The target was a Letm1 RBD domain-containing protein from Hypocreomycetidae.

Target sequence: MVGAHVKGNLRMVFLDGDDRLLRRDGGLAALEPEEVRIACAERGVDVLGKGDGELRQRLGDWLRLTADEDPADRRRRMTVLLTTRVDNWPTTSNFALPEWHL

Starting binder, a nanobody (numbered sequentially along the chain): QVQLQESGGGLEQAGDSLRLSCAASGLTLSTYIMGWFRQAPGKEREFVAYIRWIIDTTYYTNSVKGRFTISRDNAKNTVYLQMNSLKPEDTAVYYCARLEEGYPAYRLRLYEYWGQGTQVTVSS

The predicted pose of the binder on its target:
């Protein structure tokens, strides 16, 4: 119950809160390139050598794919993305969700 | 009045290590996100690392990842930056700062309470 599972769950709680603020505060357009890079890295995107346009696309994909009215489903969606290479992320929001999340 | 004070800077050789400290007066740091920044001569201030105290979550800019470690000591109300494998490119004035409450760590323009900084100089 403690250790890595608890830290993983808290990570997703904080990411969910940060994403809510990002959506509220003007979305991707409000962020500077360095801020986008940090946000991508926090969400498991390999940012080394990647340009701002690509990173904005990936952060946008994250926000779209993790959107849901149900907090538990948002965390399940985040779990799928955090355990999948960014190149293999679902292309649409209707992907299968696990019964669990991190 | 809230003040952050950086210390521990100095002159080092490439490959050496140095630990910076950031202490606060008038503010308990343990509920905030704290960041380290640096400014080299003639350059803009750049982000180095942050720590989210509650869950001890950290992030490092790519140029320091694997070499620098940000940490905290709640009892001393202090944040540290352990800098290993120093390079001449690390030469800068280093600053700590606190993120404004209620914002994500990547909001780099919302860090506040900047002190005077501490000079780190790394020679070849």
């Amino acid at each position: 119950m403690v250790g890595a599972h608890v830290k993983g769950n808290l990570r997703m709680v904080f990411l969910d809160g940060d994403d809510r603020l990002l959506r509220r505060d003007g979305g991707l357009a409000a962020l500077e390139p360095e801020e986008v890079r940090i946000a991508c890295a926090e969400r498991g995107v390999d940012v080394l050598g990647k340009g701002d346009g690509e990173l904005r696309q990936r952060l946008g994909d994250w926000l779209r794919l993790t959107a849901d009215e149900d907090p538990a489903d948002r965390r399940r969606r985040m779990t799928v993305l955090l355990t999948t290479r960014v190149d293999n992320w679902p292309t649409t929001s209707n992907f299968a969700l696990p019964e669990w999340h991190l | 009045q809230v003040q952050l004070q950086e210390s521990g800077g100095g002159l080092e050789q490439a490959g050496d290590s140095l630990r910076l400290s950031c202490a606060a007066s008038g503010l308990t740091l343990s509920t905030y996100i704290m960041g380290w920044f640096r400014q080299a001569p003639g350059k803009e201030r750049e982000f180095v690392a942050y720590i989210r105290w509650i869950i001890d979550t950290t992030y490092y800019t790519n140029s320091v990842k694997g070499r620098f470690t940000i940490s905290r000591d709640n009892a001393k109300n202090t944040v540290y930056l352990q800098m290993n494998s120093l390079k001449p490119e690390d030469t800068a004035v280093y600053y700590c700062a606190r993120l404004e409450e209620g914002y994500p760590a990547y909001r780099l323009r919302l860090y506040e309470y900047w002190g005077q900084g501490t000079q780190v100089t790394v020679s070849s």

All structures and binding effects described here were computed, and however plausible, none was measured.

## Mutant 1

The first substitution was E to P at position 101, a CDR3 site with no stable target contact. It was predicted to be beneficial, and this mutant became the working design. P101 made no stable contact either, but binder I55 gained packing against target K7. Proline restricts the backbone and may have steadied the loop.

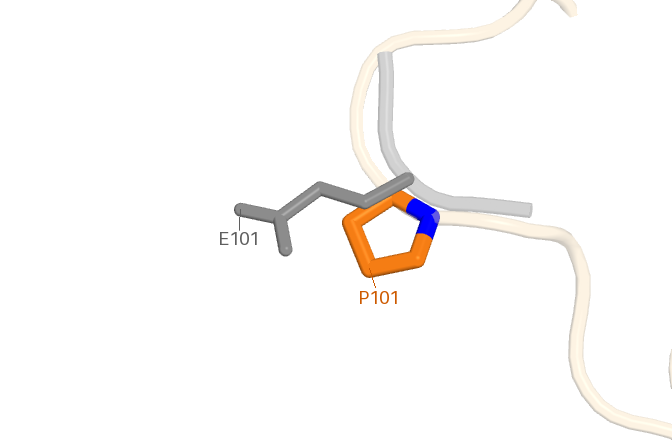
E to P at position 101, with no target residue near enough to draw; close-ups show old side chains in gray, new ones in orange and target residues in blue. The close-ups each come from a single predicted structure, whose polar contacts are dashed; the text follows the consensus of the predictions, so the two can differ.

## Mutant 2

Four substitutions were combined: Y to G at position 50, R to D at 52, Y to K at 59 and L to F at 108. On the target, the original residues had contacted E42 (Y50), F14 and D18 (R52), I38 and A41 (Y59), and E34, E35 and I38 (L108). The set was predicted to be strongly deleterious. The binder shifted, G50 and D52 lost contact, and F108 kept only a backbone hydrogen bond to target E35. A new salt bridge from K59 to target E42 apparently could not offset these losses.

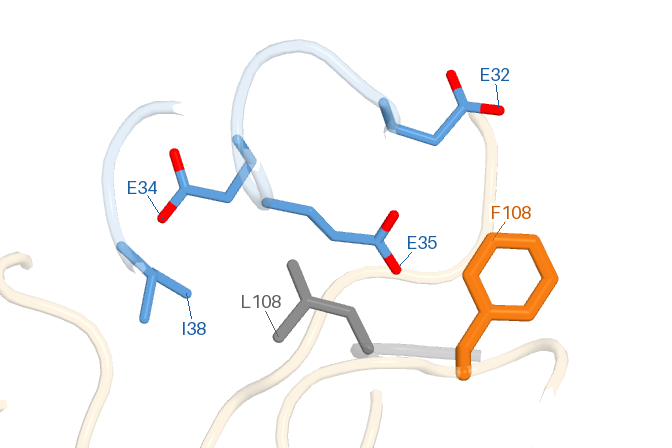
L to F at position 108, with target E32, E34, E35 and I38.

## Mutant 3

This mutant carried P to N at position 104, A to K at 105, Y to R at 106 and R to K at 107. P104 had packed against target D18 and L21, and Y106 against L31, E35, I38 and A39, while the other two only grazed the target. The predicted effect was severely deleterious. No reliable binding mode emerged, possibly because polar side chains had replaced two packing rings.

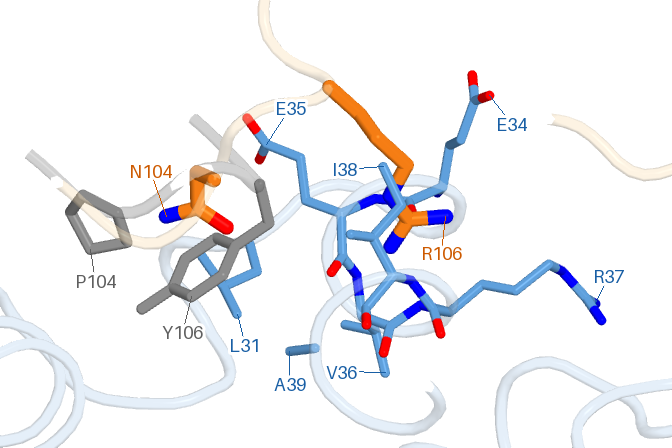
Y to R at position 106 and P to N at 104, overlaid on the earlier pose, with target L31 and E34 through A39.

## Mutant 4

I to Q at position 55 was paired with Y to P at 59 and Y to K at 106. I55 had rested on target K7, L10, R11 and F14, and both tyrosines on target I38 and nearby residues. Together they were predicted to be highly deleterious. The binder adopted a different pose in which none of the new residues held a contact, probably reflecting the loss of three hydrophobic anchors.

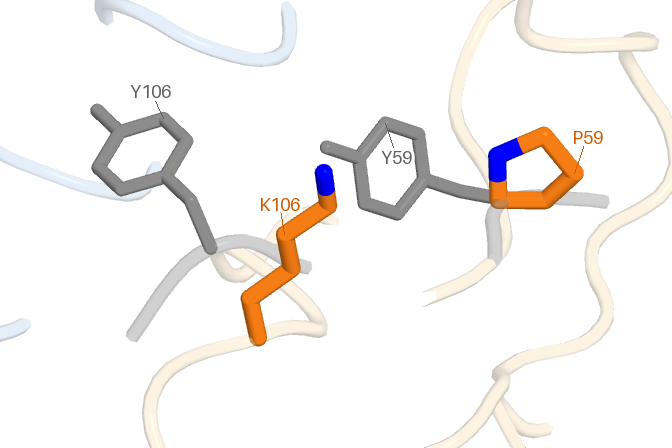
Y to K at position 106 and Y to P at 59, with the old binder overlaid on the new pose and no target residue near enough to draw.

## Mutant 5

Y to F at position 106 removed the hydroxyl from the ring lying against target L31, E35, I38 and A39. This was predicted to be deleterious. F106 kept those contacts and added target L22, but binder R52 lost its packing on target F14, and binder I55 on target K7. Since new salt bridges also formed, the contacts did not clearly explain the result.

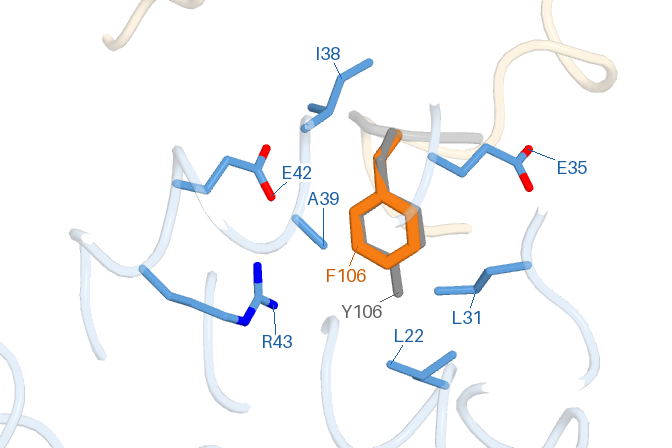
Y to F at position 106, with target residues including L22, L31, I38 and A39.

## Mutant 6

Y to T at position 103 replaced a residue that only brushed target L21. The prediction was neutral, and the working design was retained. T103 made no lasting contact, suggesting that the large ring had contributed little.

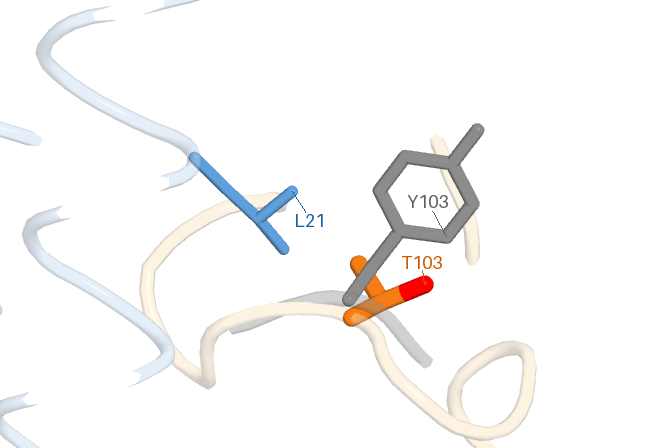
Y to T at position 103, with target L21.

## Mutant 7

Y to T at position 103 and Y to F at 106 were joined by A to S at 105, where alanine had lain at the edge of contact with target E42. The combination was predicted to be beneficial and became the working design. S105 hydrogen-bonded to target D18 and E42, and its backbone also bonded to D18. F106 packed against target L22, L31, I38 and A39, and binder R107 gained a salt bridge to target E35. Neither of the other substitutions had helped alone, which pointed to the serine, a small donor suited to two carboxylates, although it was not tested by itself.

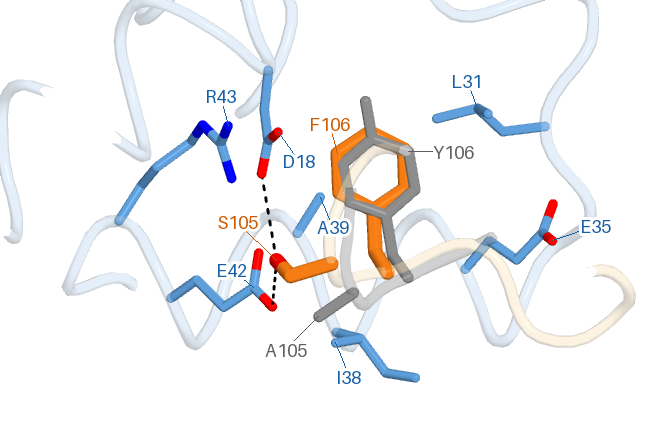
Y to F at position 106 and A to S at 105, with target residues including D18, L31, I38 and E42.

## Mutant 8

I to E at position 54 and G to D at 102 accompanied two reversions, S to A at 105 and F to Y at 106. I54 had packed on target F14, G102 had skimmed target L21, and S105 and F106 had made the contacts just described. A strongly deleterious effect was predicted. Y106 still packed, but E54 scarcely reached target F14, and the bridge from binder R107 to target E35 disappeared. A105 also lost the hydrogen bonds to target D18 and E42, a plausible cause of the decline.

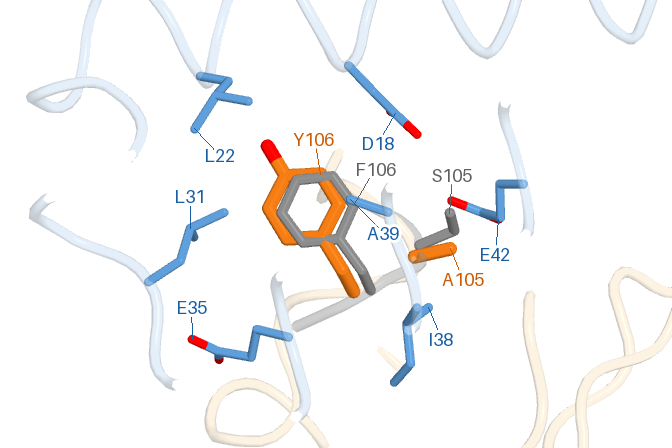
F to Y at position 106 and S to A at 105, with target residues including D18, L22, I38 and E42.

## Mutant 9

F to I at position 106 altered the residue seated among target L22, L31, I38 and A39. This single substitution was predicted to be highly deleterious. The binder moved, I106 packed only on target E34, and binder F47 and P104 lost their packing. Hydrophobicity alone seemed insufficient, with the short, branched side chain unable to stand in for an aromatic ring.

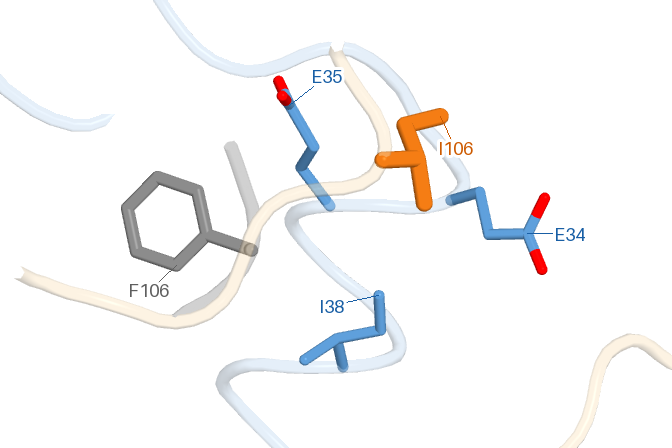
F to I at position 106, with the old binder overlaid on the new pose, beside target E34, E35 and I38.

## Mutant 10

The substitutions were L to S at position 29, P to S at 101, G to E at 102 and F to R at 106. Of the old residues, only F106 had made substantial target contact. The mutant was predicted to be severely deleterious. No dependable complex was obtained, consistent with a charge being unwelcome at the hydrophobic site around binder position 106, though the other changes may have contributed.

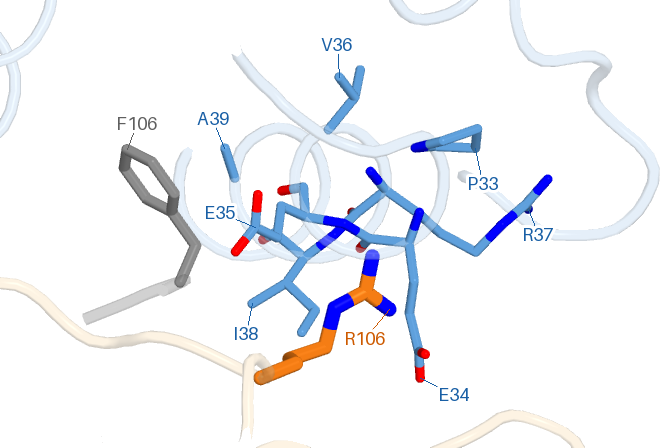
F to R at position 106, overlaid on the earlier pose, with target P33 through A39.

## Mutant 11

G to D at position 102, marginally in contact with target L21, was tested alone. It was predicted to be neutral and was not adopted. D102 remained peripheral, which probably explained the tolerance, while binder R52 regained a salt bridge to target D18.

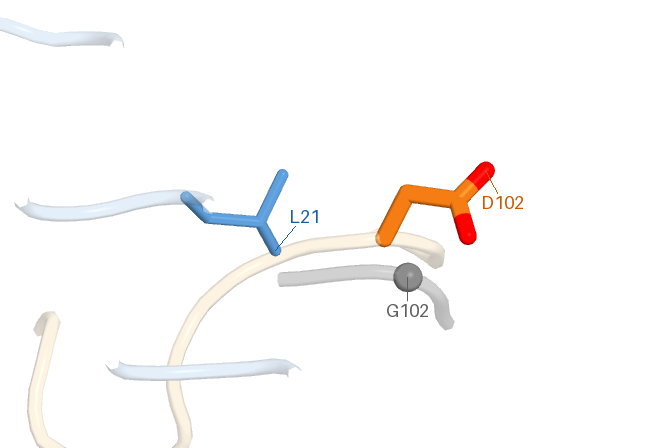
G to D at position 102, with target L21.

## Mutant 12

I to E at position 54 replaced a side chain that packed on target F14. The predicted effect was neutral, leaving the working design unchanged. E54 held no steady contact and binder I55 lost target K7, so both contacts appeared dispensable. With mutant 11, this suggested that the reversions had been the main liability in mutant 8.

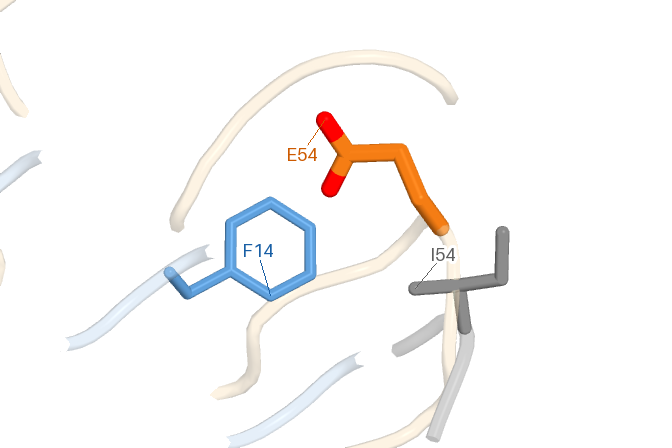
I to E at position 54, with target F14.

## Mutant 13

Y to L at position 50, I to V at 55 and L to P at 108 were introduced together. Y50 had hydrogen-bonded to target E42, I55 had covered target K7, L10, R11 and F14, and L108 had packed on target E34, E35 and I38. They were predicted to be strongly deleterious. In the shifted pose, L50 and P108 made no stable contact, and V55 reached only target L10 and F14. Leucine could not bond to a carboxylate, and proline lacked the amide hydrogen that probably formed the backbone bond from L108 to target E35.

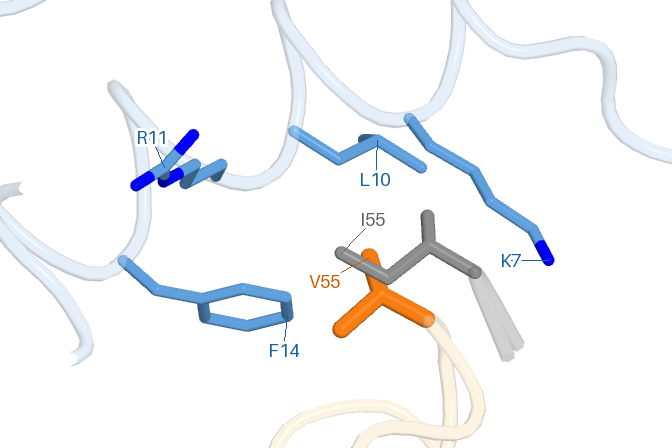
I to V at position 55, with target K7, L10, R11 and F14.

## Mutant 14

This mutant combined R to I at position 52, T to R at 103 and L to G at 108. R52 had packed on target F14, T103 had grazed target D18, and L108 had gripped target E34, E35 and I38. The prediction was severely deleterious. The binder could not be placed reliably, perhaps because packing had been stripped from both CDR2 and CDR3.

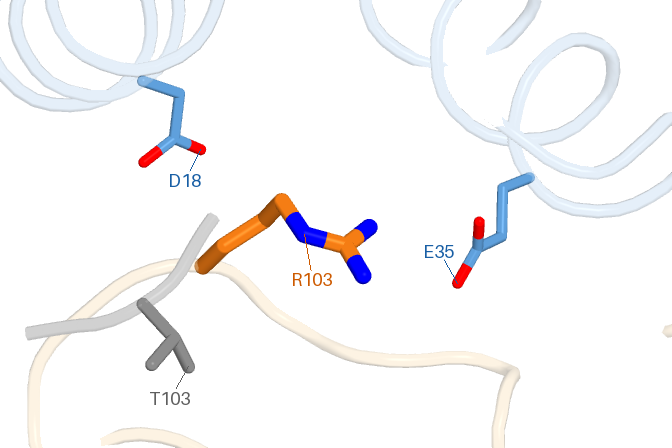
T to R at position 103, overlaid on the earlier pose, with target D18 and E35.

## Mutant 15

R to Y at position 52 came with I to L at 54, Y to F at 59 and F to K at 106. The first two original residues had touched target F14, and the latter two target I38 and its surroundings. A highly deleterious effect was predicted. No well-defined pose remained. Lysine at the aromatic site was a likely contributor, but its effect was not isolated.

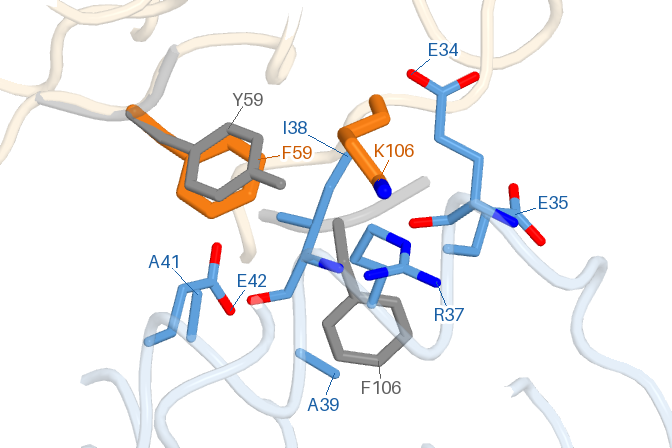
F to K at position 106 and Y to F at 59, overlaid on the earlier pose, with target residues including I38, A39 and A41.

## Mutant 16

The substitutions were R to K at position 52, S to R at 105 and R to Y at 109. The old residues had engaged target F14, target D18 and E42, and target E32, respectively. These changes were predicted to be strongly deleterious. No credible binding mode was found. Arginine may have been too bulky for the serine's site, and tyrosine could not keep the salt bridge to target E32.

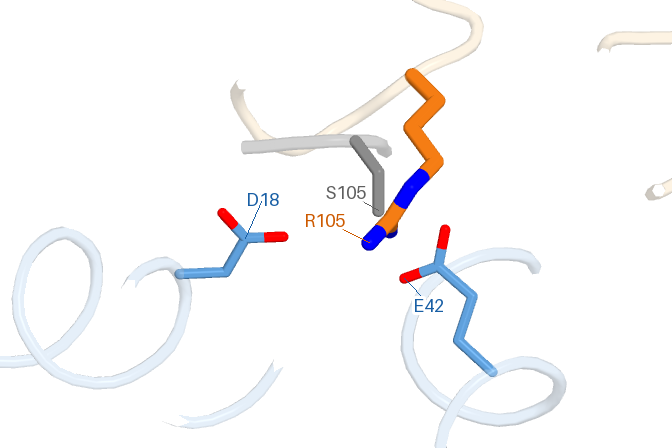
S to R at position 105, overlaid on the earlier pose, with target D18 and E42.

## Mutant 17

Y to K at position 50 and E to R at 100 were combined with I to E at 54 and G to D at 102. Y50 had hydrogen-bonded to target E42, E100 had lacked stable contact, and I54 and G102 had lain against target F14 and near L21. The set was predicted to be beneficial and became the working design. K50 formed a salt bridge with target E42, E54 packed on target F14, and D102 brushed target L21 and R24. R100 made no steady contact, while binder R107 gained packing on target L31 and E35. Because E54 and D102 had each been neutral, the added positive charges plausibly helped on this acidic surface, though neither was tested separately.

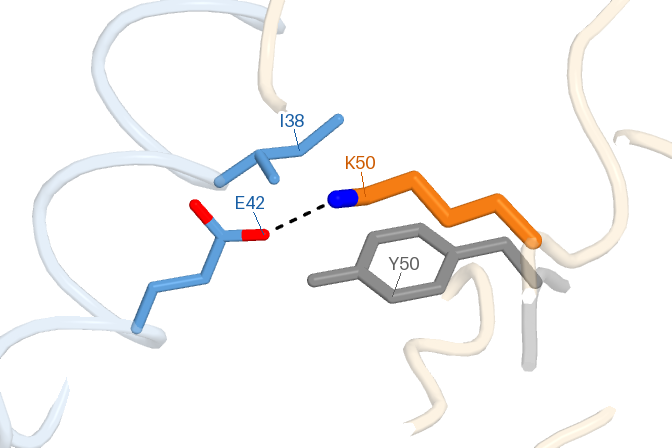
Y to K at position 50, with target I38 and E42.

## What the predictions favored

Mutant 17 was the best design overall, with a confidently modelled interface and a large predicted improvement over the start. It carried K50, E54, R100, P101, D102, T103, S105 and F106.

Final sequence: QVQLQESGGGLEQAGDSLRLSCAASGLTLSTYIMGWFRQAPGKEREFVAKIRWEIDTTYYTNSVKGRFTISRDNAKNTVYLQMNSLKPEDTAVYYCARLRPDTPSFRLRLYEYWGQGTQVTVSS

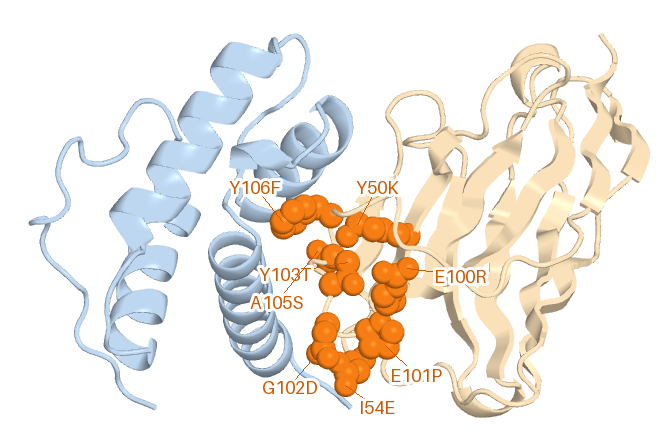
The final complex, with the target in pale blue, the binder in pale orange and side chains that differ from the start as orange spheres.

The predictions favored an aromatic ring at binder position 106, against target L22, L31, I38 and A39, with phenylalanine preferred only in combination with S105 and T103. Further packing came from binder F47, Y59 and L108 around target I38, binder I55 on target L10 and F14, and binder P104 on target L21. Around this core, the target's acids were best met by a small hydrogen-bond donor at binder position 105 and by positive side chains: binder K50 with target E42, R52 with D18, R107 with E35, and R109 with E32. Proline was favored at binder position 101, while positions 54, 102 and 103 tolerated polar replacements.

The predictions argued against isoleucine at binder position 106 and, from combined substitutions only, against charge at 106, bulk at 105 and replacement of R52 or L108. Positive charge appeared useful where it reached a target carboxylate without displacing the hydrophobic core.